The target is the nucleotide exchange factor GrpE from Sutterellaceae, possibly just one domain of it: MPSEQQLTKAIINMAVEAWHFKEAFEQMIAKAKPEDQVRYRNQLKWSLQRTKEALATAGLHVADIPEGMPFNPSLKITAVNMDEFEPGDDIVIEQVLEPTILTADNRIAHIGSATLATAAEFNATSEPA

The starting binder is a nanobody, numbered sequentially along its chain: QVQLQESGGGLVQAGGSLRLSCTYSGQTFLVYAFGWFRQAPGKERETVATITLKTGRTQYADAVKGRFTISRDNAKDTVYLEMNSLKPEDTAVYYCASLYYPRGELQVLNWGQGTQVTVSS

Here is the predicted structure of the unmutated complex.
């Protein structure tokens, strides 16, 4: 019989892999015909909601750390390229590489990782007006 | 999973210019960035420039800053390296590569076959 610790780790690993699949599927949606993209995003959103509910049953949730969010050291995520920046740089989360998984009381169950960029670099890739 | 095809290498005189192209195909869902690397005879392969797939953020080796420009055309699934003010020390086999973060460290996922760039005096 696996321990509760082993089962929790397995659930966390499954959640991390589902998150990676979500990221991959978003890239595939972006290459779909524009008229289909809204429909596919809605289907993905429904699936992600079911996954979120299943994690909540296990007392877990994915930390809300969106791309473009201002970075500060108290964020519960590991910055993999922090050495590229100087104190005082205007830094944002560029890309989440692996999600942070939290317990219901917001303790870290699995620490994720992200890359950083300056706000100027990040905004240069923003959609045109 | 990602296939990479370089083109545009050749012989050029010092001070000249070349534009390398790298067309990629297949699934890019693991790919964080693309990069150009080079290997001169008797030397280790070194990073020349990188560009992120999602955000277009670029980085350059010190030796090529101001002379080389990496860019991408997502409509053509192509990454470019525009090389200006070429020097004999830029002579190398140039490789396109896809890059990913499997365990928090940036690593090459796939390599191209390489294209020779030769800069004569």

The site on GrpE spans helices, strands and loops and is rich in glutamate. The binder's CDR1 rests Phe29 on target Ala24, while its Tyr32 hydrogen-bonds to target Glu94. From CDR2, Lys54 forms a salt bridge with target Glu67, and Arg57 does so with Glu84 and Glu94. From CDR3, Tyr101 lies against the target's Val80, Leu97 and Thr115. Every structure and outcome here is a computed estimate, and none has been measured.

The starting nanobody is the initial working design, and from it comes a variant with serine in place of Arg57 and phenylalanine in place of Tyr101. It is predicted to be a far weaker binder. No reliable pose emerges. Serine cannot form the arginine's salt bridges, and phenylalanine keeps the tyrosine's ring but lacks its hydroxyl. Either change could be responsible.

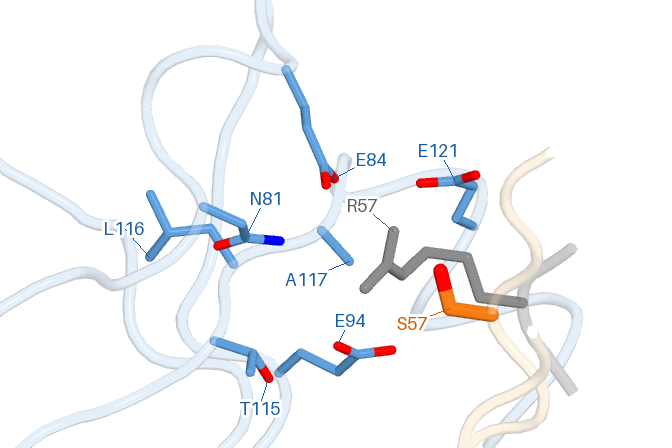
Serine in place of Arg57 near target Glu84, Glu94 and Glu121, with the old side chain gray, the new one orange and target residues blue. Here and below, any dashes link polar atoms that lie close in one sampled model; the text goes by what most predictions agree on, which may be fewer bonds.

Leucine in place of Tyr32 likely makes the nanobody a much looser binder. The tyrosine hydrogen-bonds to target Glu94 and leans on Gln95 and Thr115. Leucine has neither its polar tip nor its flat ring, which may be why the complex cannot be placed with confidence.

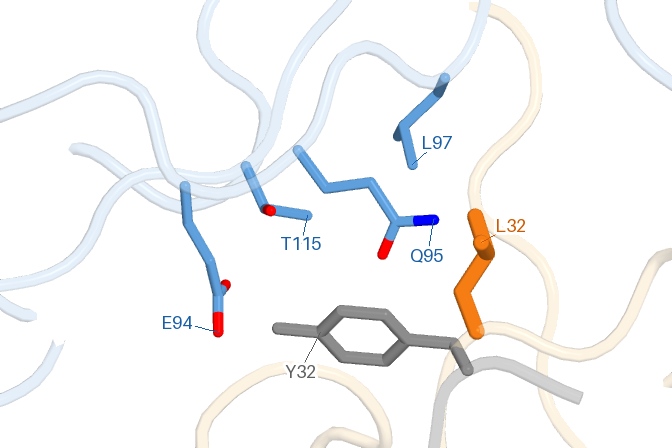
Leucine in place of Tyr32, with target Glu94, Gln95, Leu97 and Thr115.

With asparagine in place of Gly104, the interaction is predicted to gain strength over the working design. Glycine only grazes target Val80, whereas asparagine sits against it and hydrogen-bonds to target Ser113. The pose also shifts: binder Phe29 reaches target Gln27, and binder Arg57 trades target Glu94 for Phe85 and the backbone of Glu84. The gain may thus be partly indirect. This becomes the working design.

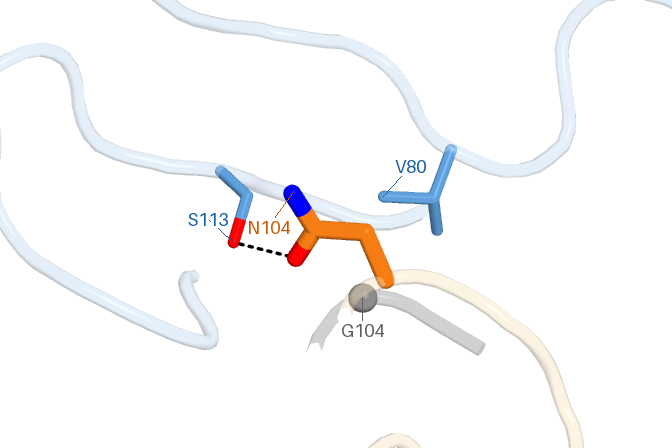
Asparagine in place of Gly104, with target Val80 and Ser113.

With serine in place of Pro102 and glycine in place of Asn104, the complex is expected to hold about as tightly as the working design. Position 102 makes no lasting contact either way, while glycine gives up the bond to target Ser113. The contacts do not explain the tie. Serine may compensate, or the asparagine's bond may matter less than it seemed. The working design keeps Pro102 and Asn104.

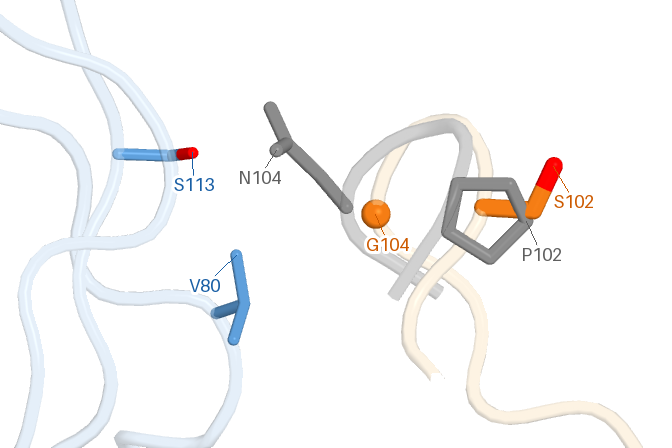
Glycine in place of Asn104 and serine in place of Pro102, with target Val80 and Ser113.

Applied to the working design, leucine in place of Tyr32 together with tyrosine in place of Asn104 strongly disfavors predicted binding. The variant finds no dependable pose. Leucine at 32 has already had this effect alone, so little can be learned about a large ring at 104.

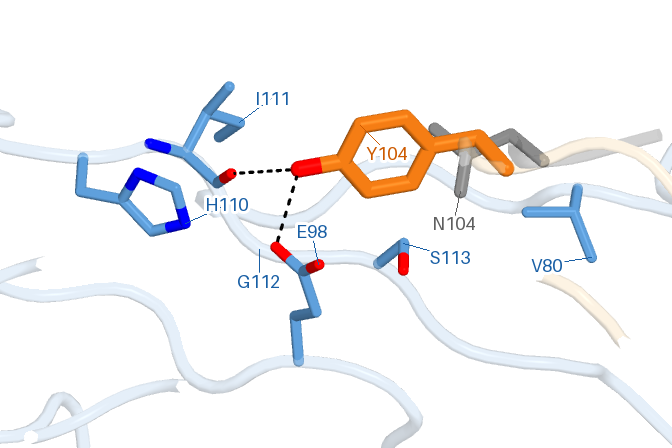
Tyrosine in place of Asn104, with target Val80, Ile111 and Ser113.

A variant with methionine in place of Tyr101 is modelled as a far weaker binder than the working design. Its position on the target becomes uncertain. Methionine is hydrophobic, but a flexible chain probably covers target Val80, Leu97 and Thr115 less well than a broad, rigid ring.

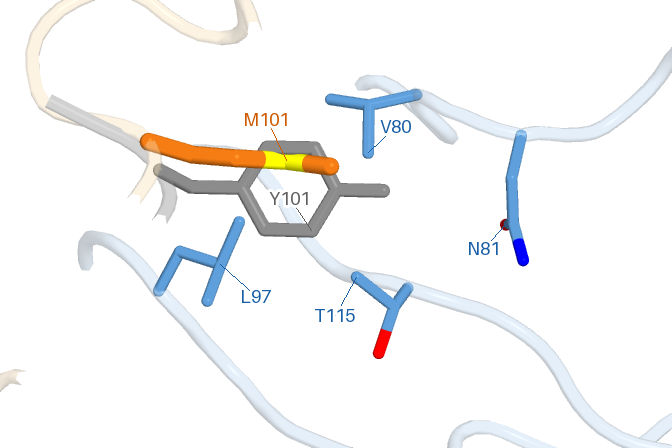
Methionine in place of Tyr101, with target Val80, Leu97 and Thr115.

Phenylalanine in place of Tyr32 is expected to loosen binding greatly. Only the hydroxyl is removed, yet no convincing pose remains. Taken with the leucine result, this suggests that the hydrogen bond to target Glu94 is central, and that a ring against Thr115 is not enough.

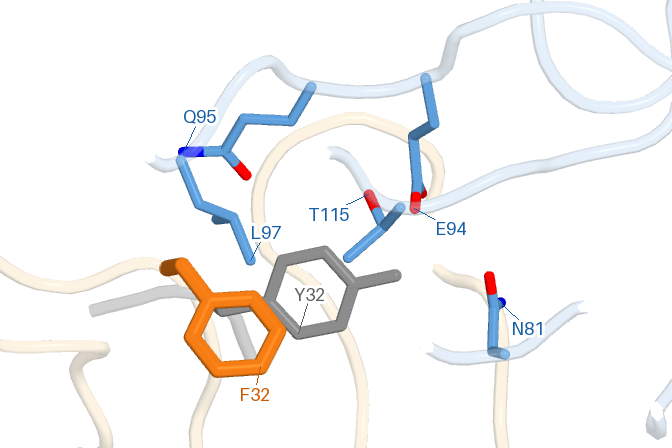
Phenylalanine in place of Tyr32, with target Glu94, Gln95 and Thr115.

With glycine in place of Leu30 and glutamate in place of Asn104, the modelled interaction loses strength against the working design. Glutamate still meets target Val80, but loses the bond to Ser113 and brings negative charge to an acidic site. Position 30 has no stable contact before or after, though glycine may loosen CDR1, where Phe29 lets go of target Gln27. The two effects cannot be separated.

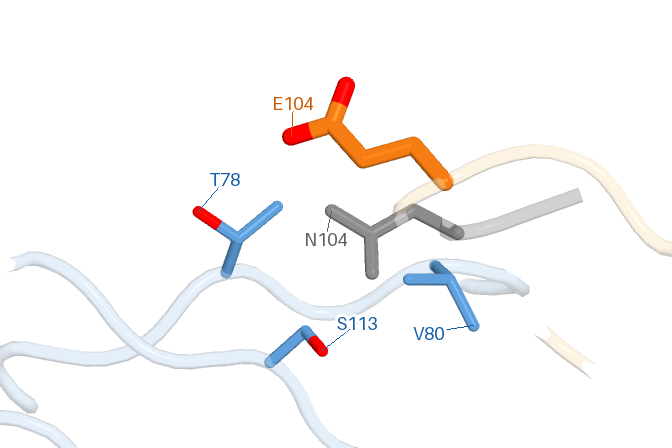
Glutamate in place of Asn104, with target Thr78, Val80 and Ser113.

With proline in place of Arg57 and glycine in place of Tyr101, the complex is predicted to be far less tight. Proline cannot reproduce the arginine's salt bridges, now with target Glu84 and Glu121, and glycine leaves nothing to cover target Val80 and Leu97. Both also alter the backbone's freedom, and no trustworthy pose results.

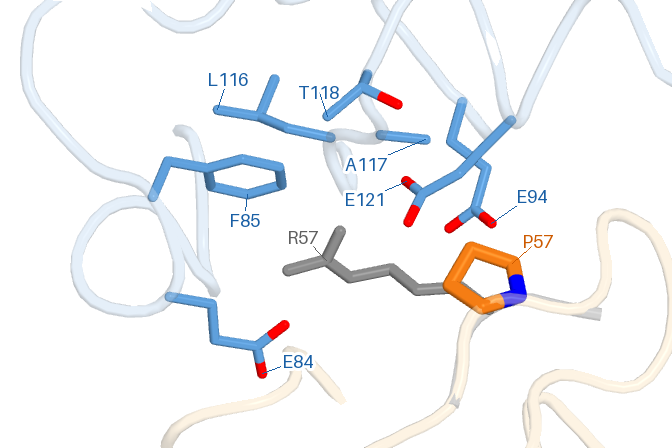
Proline in place of Arg57, laid onto the earlier design's pose, with target Glu84, Phe85 and Glu121.

Tyrosine in place of Phe29, combined with arginine in place of Gln59, favors binding in the prediction. Glutamine merely rests against target Glu84, while arginine forms salt bridges with Glu84 and Glu121, a natural match for this acidic patch. The ring at 29 keeps target Ala24 and exchanges Gln27 for His20. As the pose shifts, binder Lys54 also pairs with target Glu23. Either mutation may contribute, and both enter the working design.

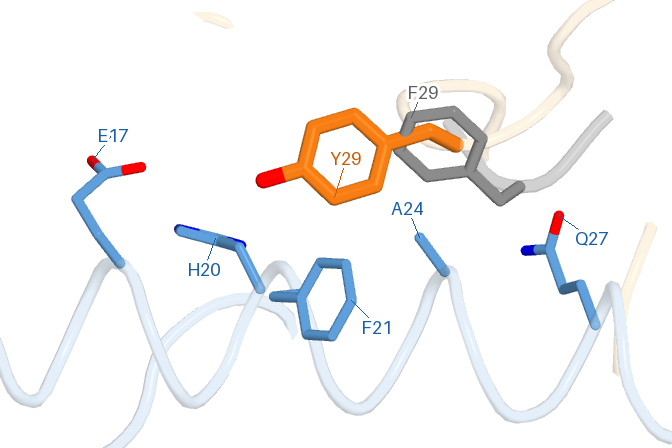
Tyrosine in place of Phe29, with target His20, Ala24 and Gln27.

A variant carrying glutamate in place of Arg57 and aspartate in place of Asn104 is computed to be much the weaker binder. It has no clear pose. The arginine, by now paired with target Glu84 and Glu94, gives way to a charge that both should repel. That is a plausible cause, though aspartate near target Val80 and Ser113 may add to it.

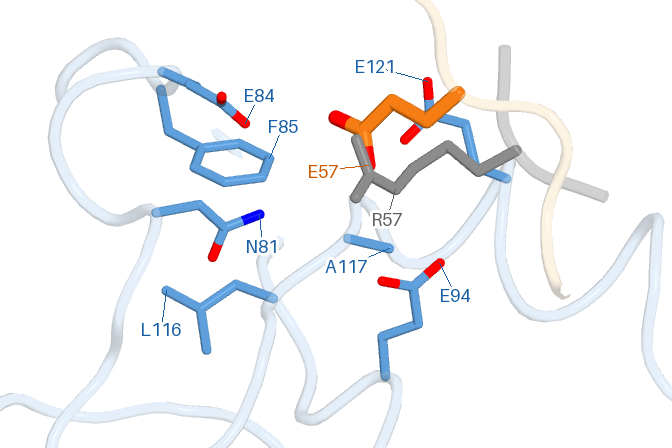
Glutamate in place of Arg57, with target Glu84, Glu94 and Glu121.

Threonine in place of Lys54, along with histidine in place of Tyr101, likely gives a looser binder than the working design. Threonine hydrogen-bonds to target Gln95 but forfeits the salt bridges to Glu23 and Glu67. The smaller histidine ring retains target Leu97 while losing Val80 and Thr115. In the shifted pose, binder Tyr32 also loses its bond to target Glu94, so there are several possible causes.

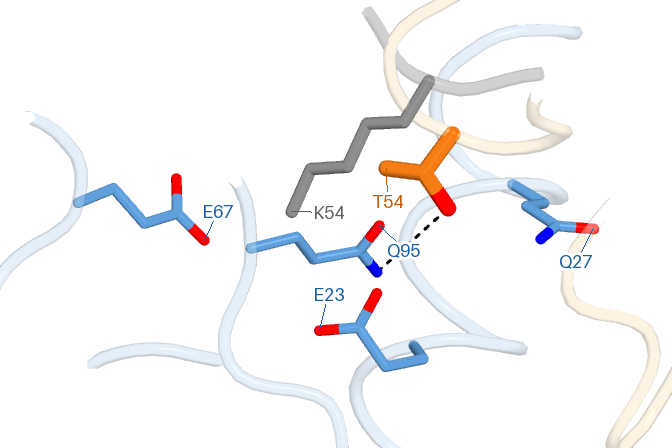
Threonine in place of Lys54, with target Glu23, Glu67 and Gln95.

With methionine in place of Arg59, the interaction is predicted to lose strength. Methionine is long but uncharged, and only brushes target Glu84, where arginine forms salt bridges with Glu84 and Glu121. As a single mutation, this supports the value of positive charge at 59.

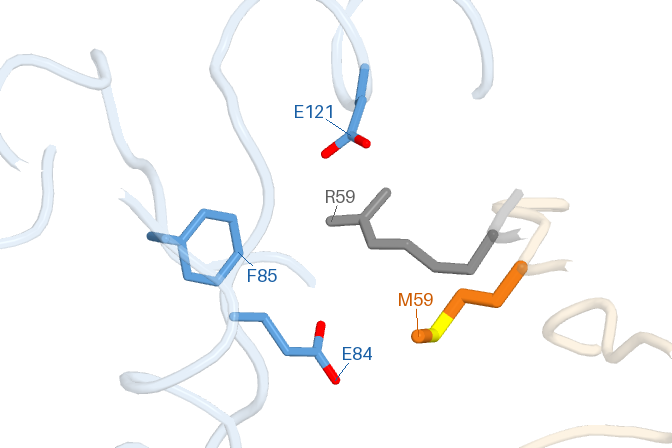
Methionine in place of Arg59, with target Glu84, Phe85 and Glu121.

With threonine in place of Arg57 and leucine in place of Asn104, the complex is expected to hold less tightly than the working design. Threonine hydrogen-bonds to target Glu94 but makes no salt bridges. Leucine lies against target Thr78 and Val80 without bonding to Ser113. The new contacts apparently fail to repay the lost ones, although neither mutation can be singled out.

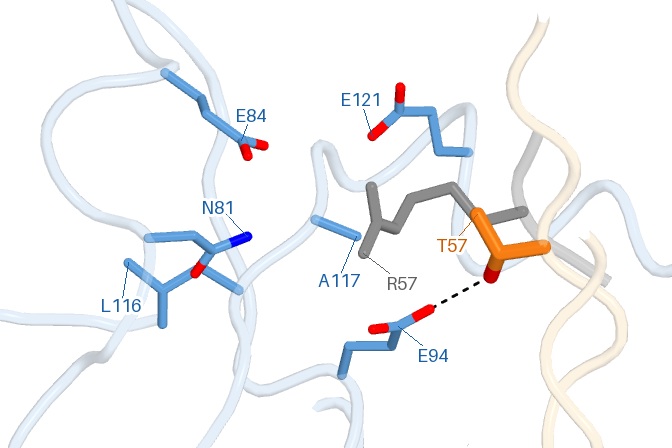
Threonine in place of Arg57, with target Glu84, Glu94 and Glu121.

Applied to the working design, proline in place of Leu30 with serine in place of Thr52 is predicted to favor binding. Threonine hardly reaches target Glu94, whereas the smaller serine hydrogen-bonds to it. Proline makes no persistent contact but may stiffen CDR1, where Tyr29 now hydrogen-bonds to target His20 and, through a backbone contact, to Gln27. Binder Lys54 loses its salt bridge to target Glu23. The gain belongs to the pair, and both mutations are kept.

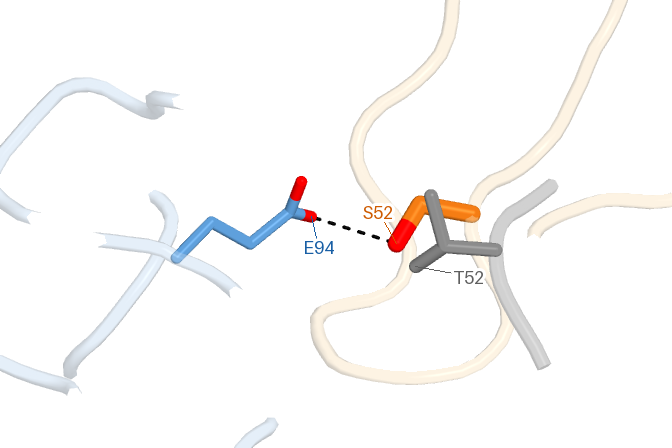
Serine in place of Thr52, with target Glu94.

This design, carrying Tyr29, Pro30, Ser52, Arg59 and Asn104, is the best overall, with a confidently modelled interface and far stronger predicted binding than the start: QVQLQESGGGLVQAGGSLRLSCTYSGQTYPVYAFGWFRQAPGKERETVATISLKTGRTRYADAVKGRFTISRDNAKDTVYLEMNSLKPEDTAVYYCASLYYPRNELQVLNWGQGTQVTVSS

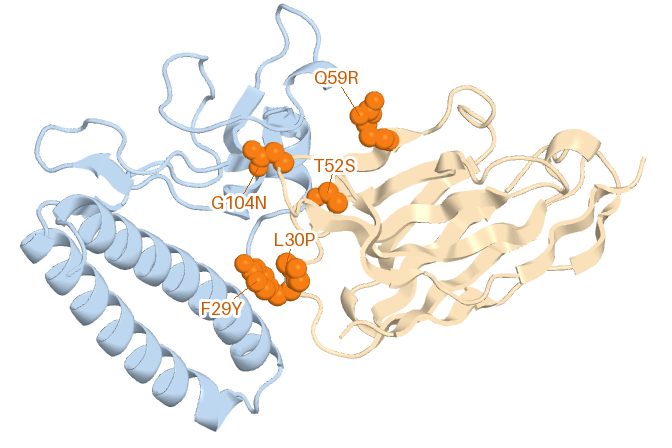
The whole final complex, with the target pale blue, the binder pale orange and side chains that differ from the start as orange spheres.

Against this target, the predictions favor hydroxyl groups around its Glu94, supplied by the binder's Tyr32, Ser52 and Thr55, and a broad aromatic ring at binder position 101 over the target's Val80, Leu97 and Thr115. Tyr32 and Tyr101 have the clearest support, since replacing either alone is very costly.

They also favor long, positive side chains facing the target's glutamates: Arg57 and Arg59 toward Glu84 and Glu121, and Lys54 toward Glu67. Of these, only position 59 is tested alone. Asparagine suits binder position 104, beside target Val80 and Ser113, although glycine does about as well when paired with Ser102. Tyr29 against the target's His20 and Ala24, with Pro30 next to it, is favored too, but each is seen only in combination.

The changes to avoid, on these predictions, are removing the hydroxyl at 32, replacing the tyrosine ring at 101 and, with less certainty for 54 and 57, giving up the positive charges of CDR2 or adding acidic side chains to this already acidic interface.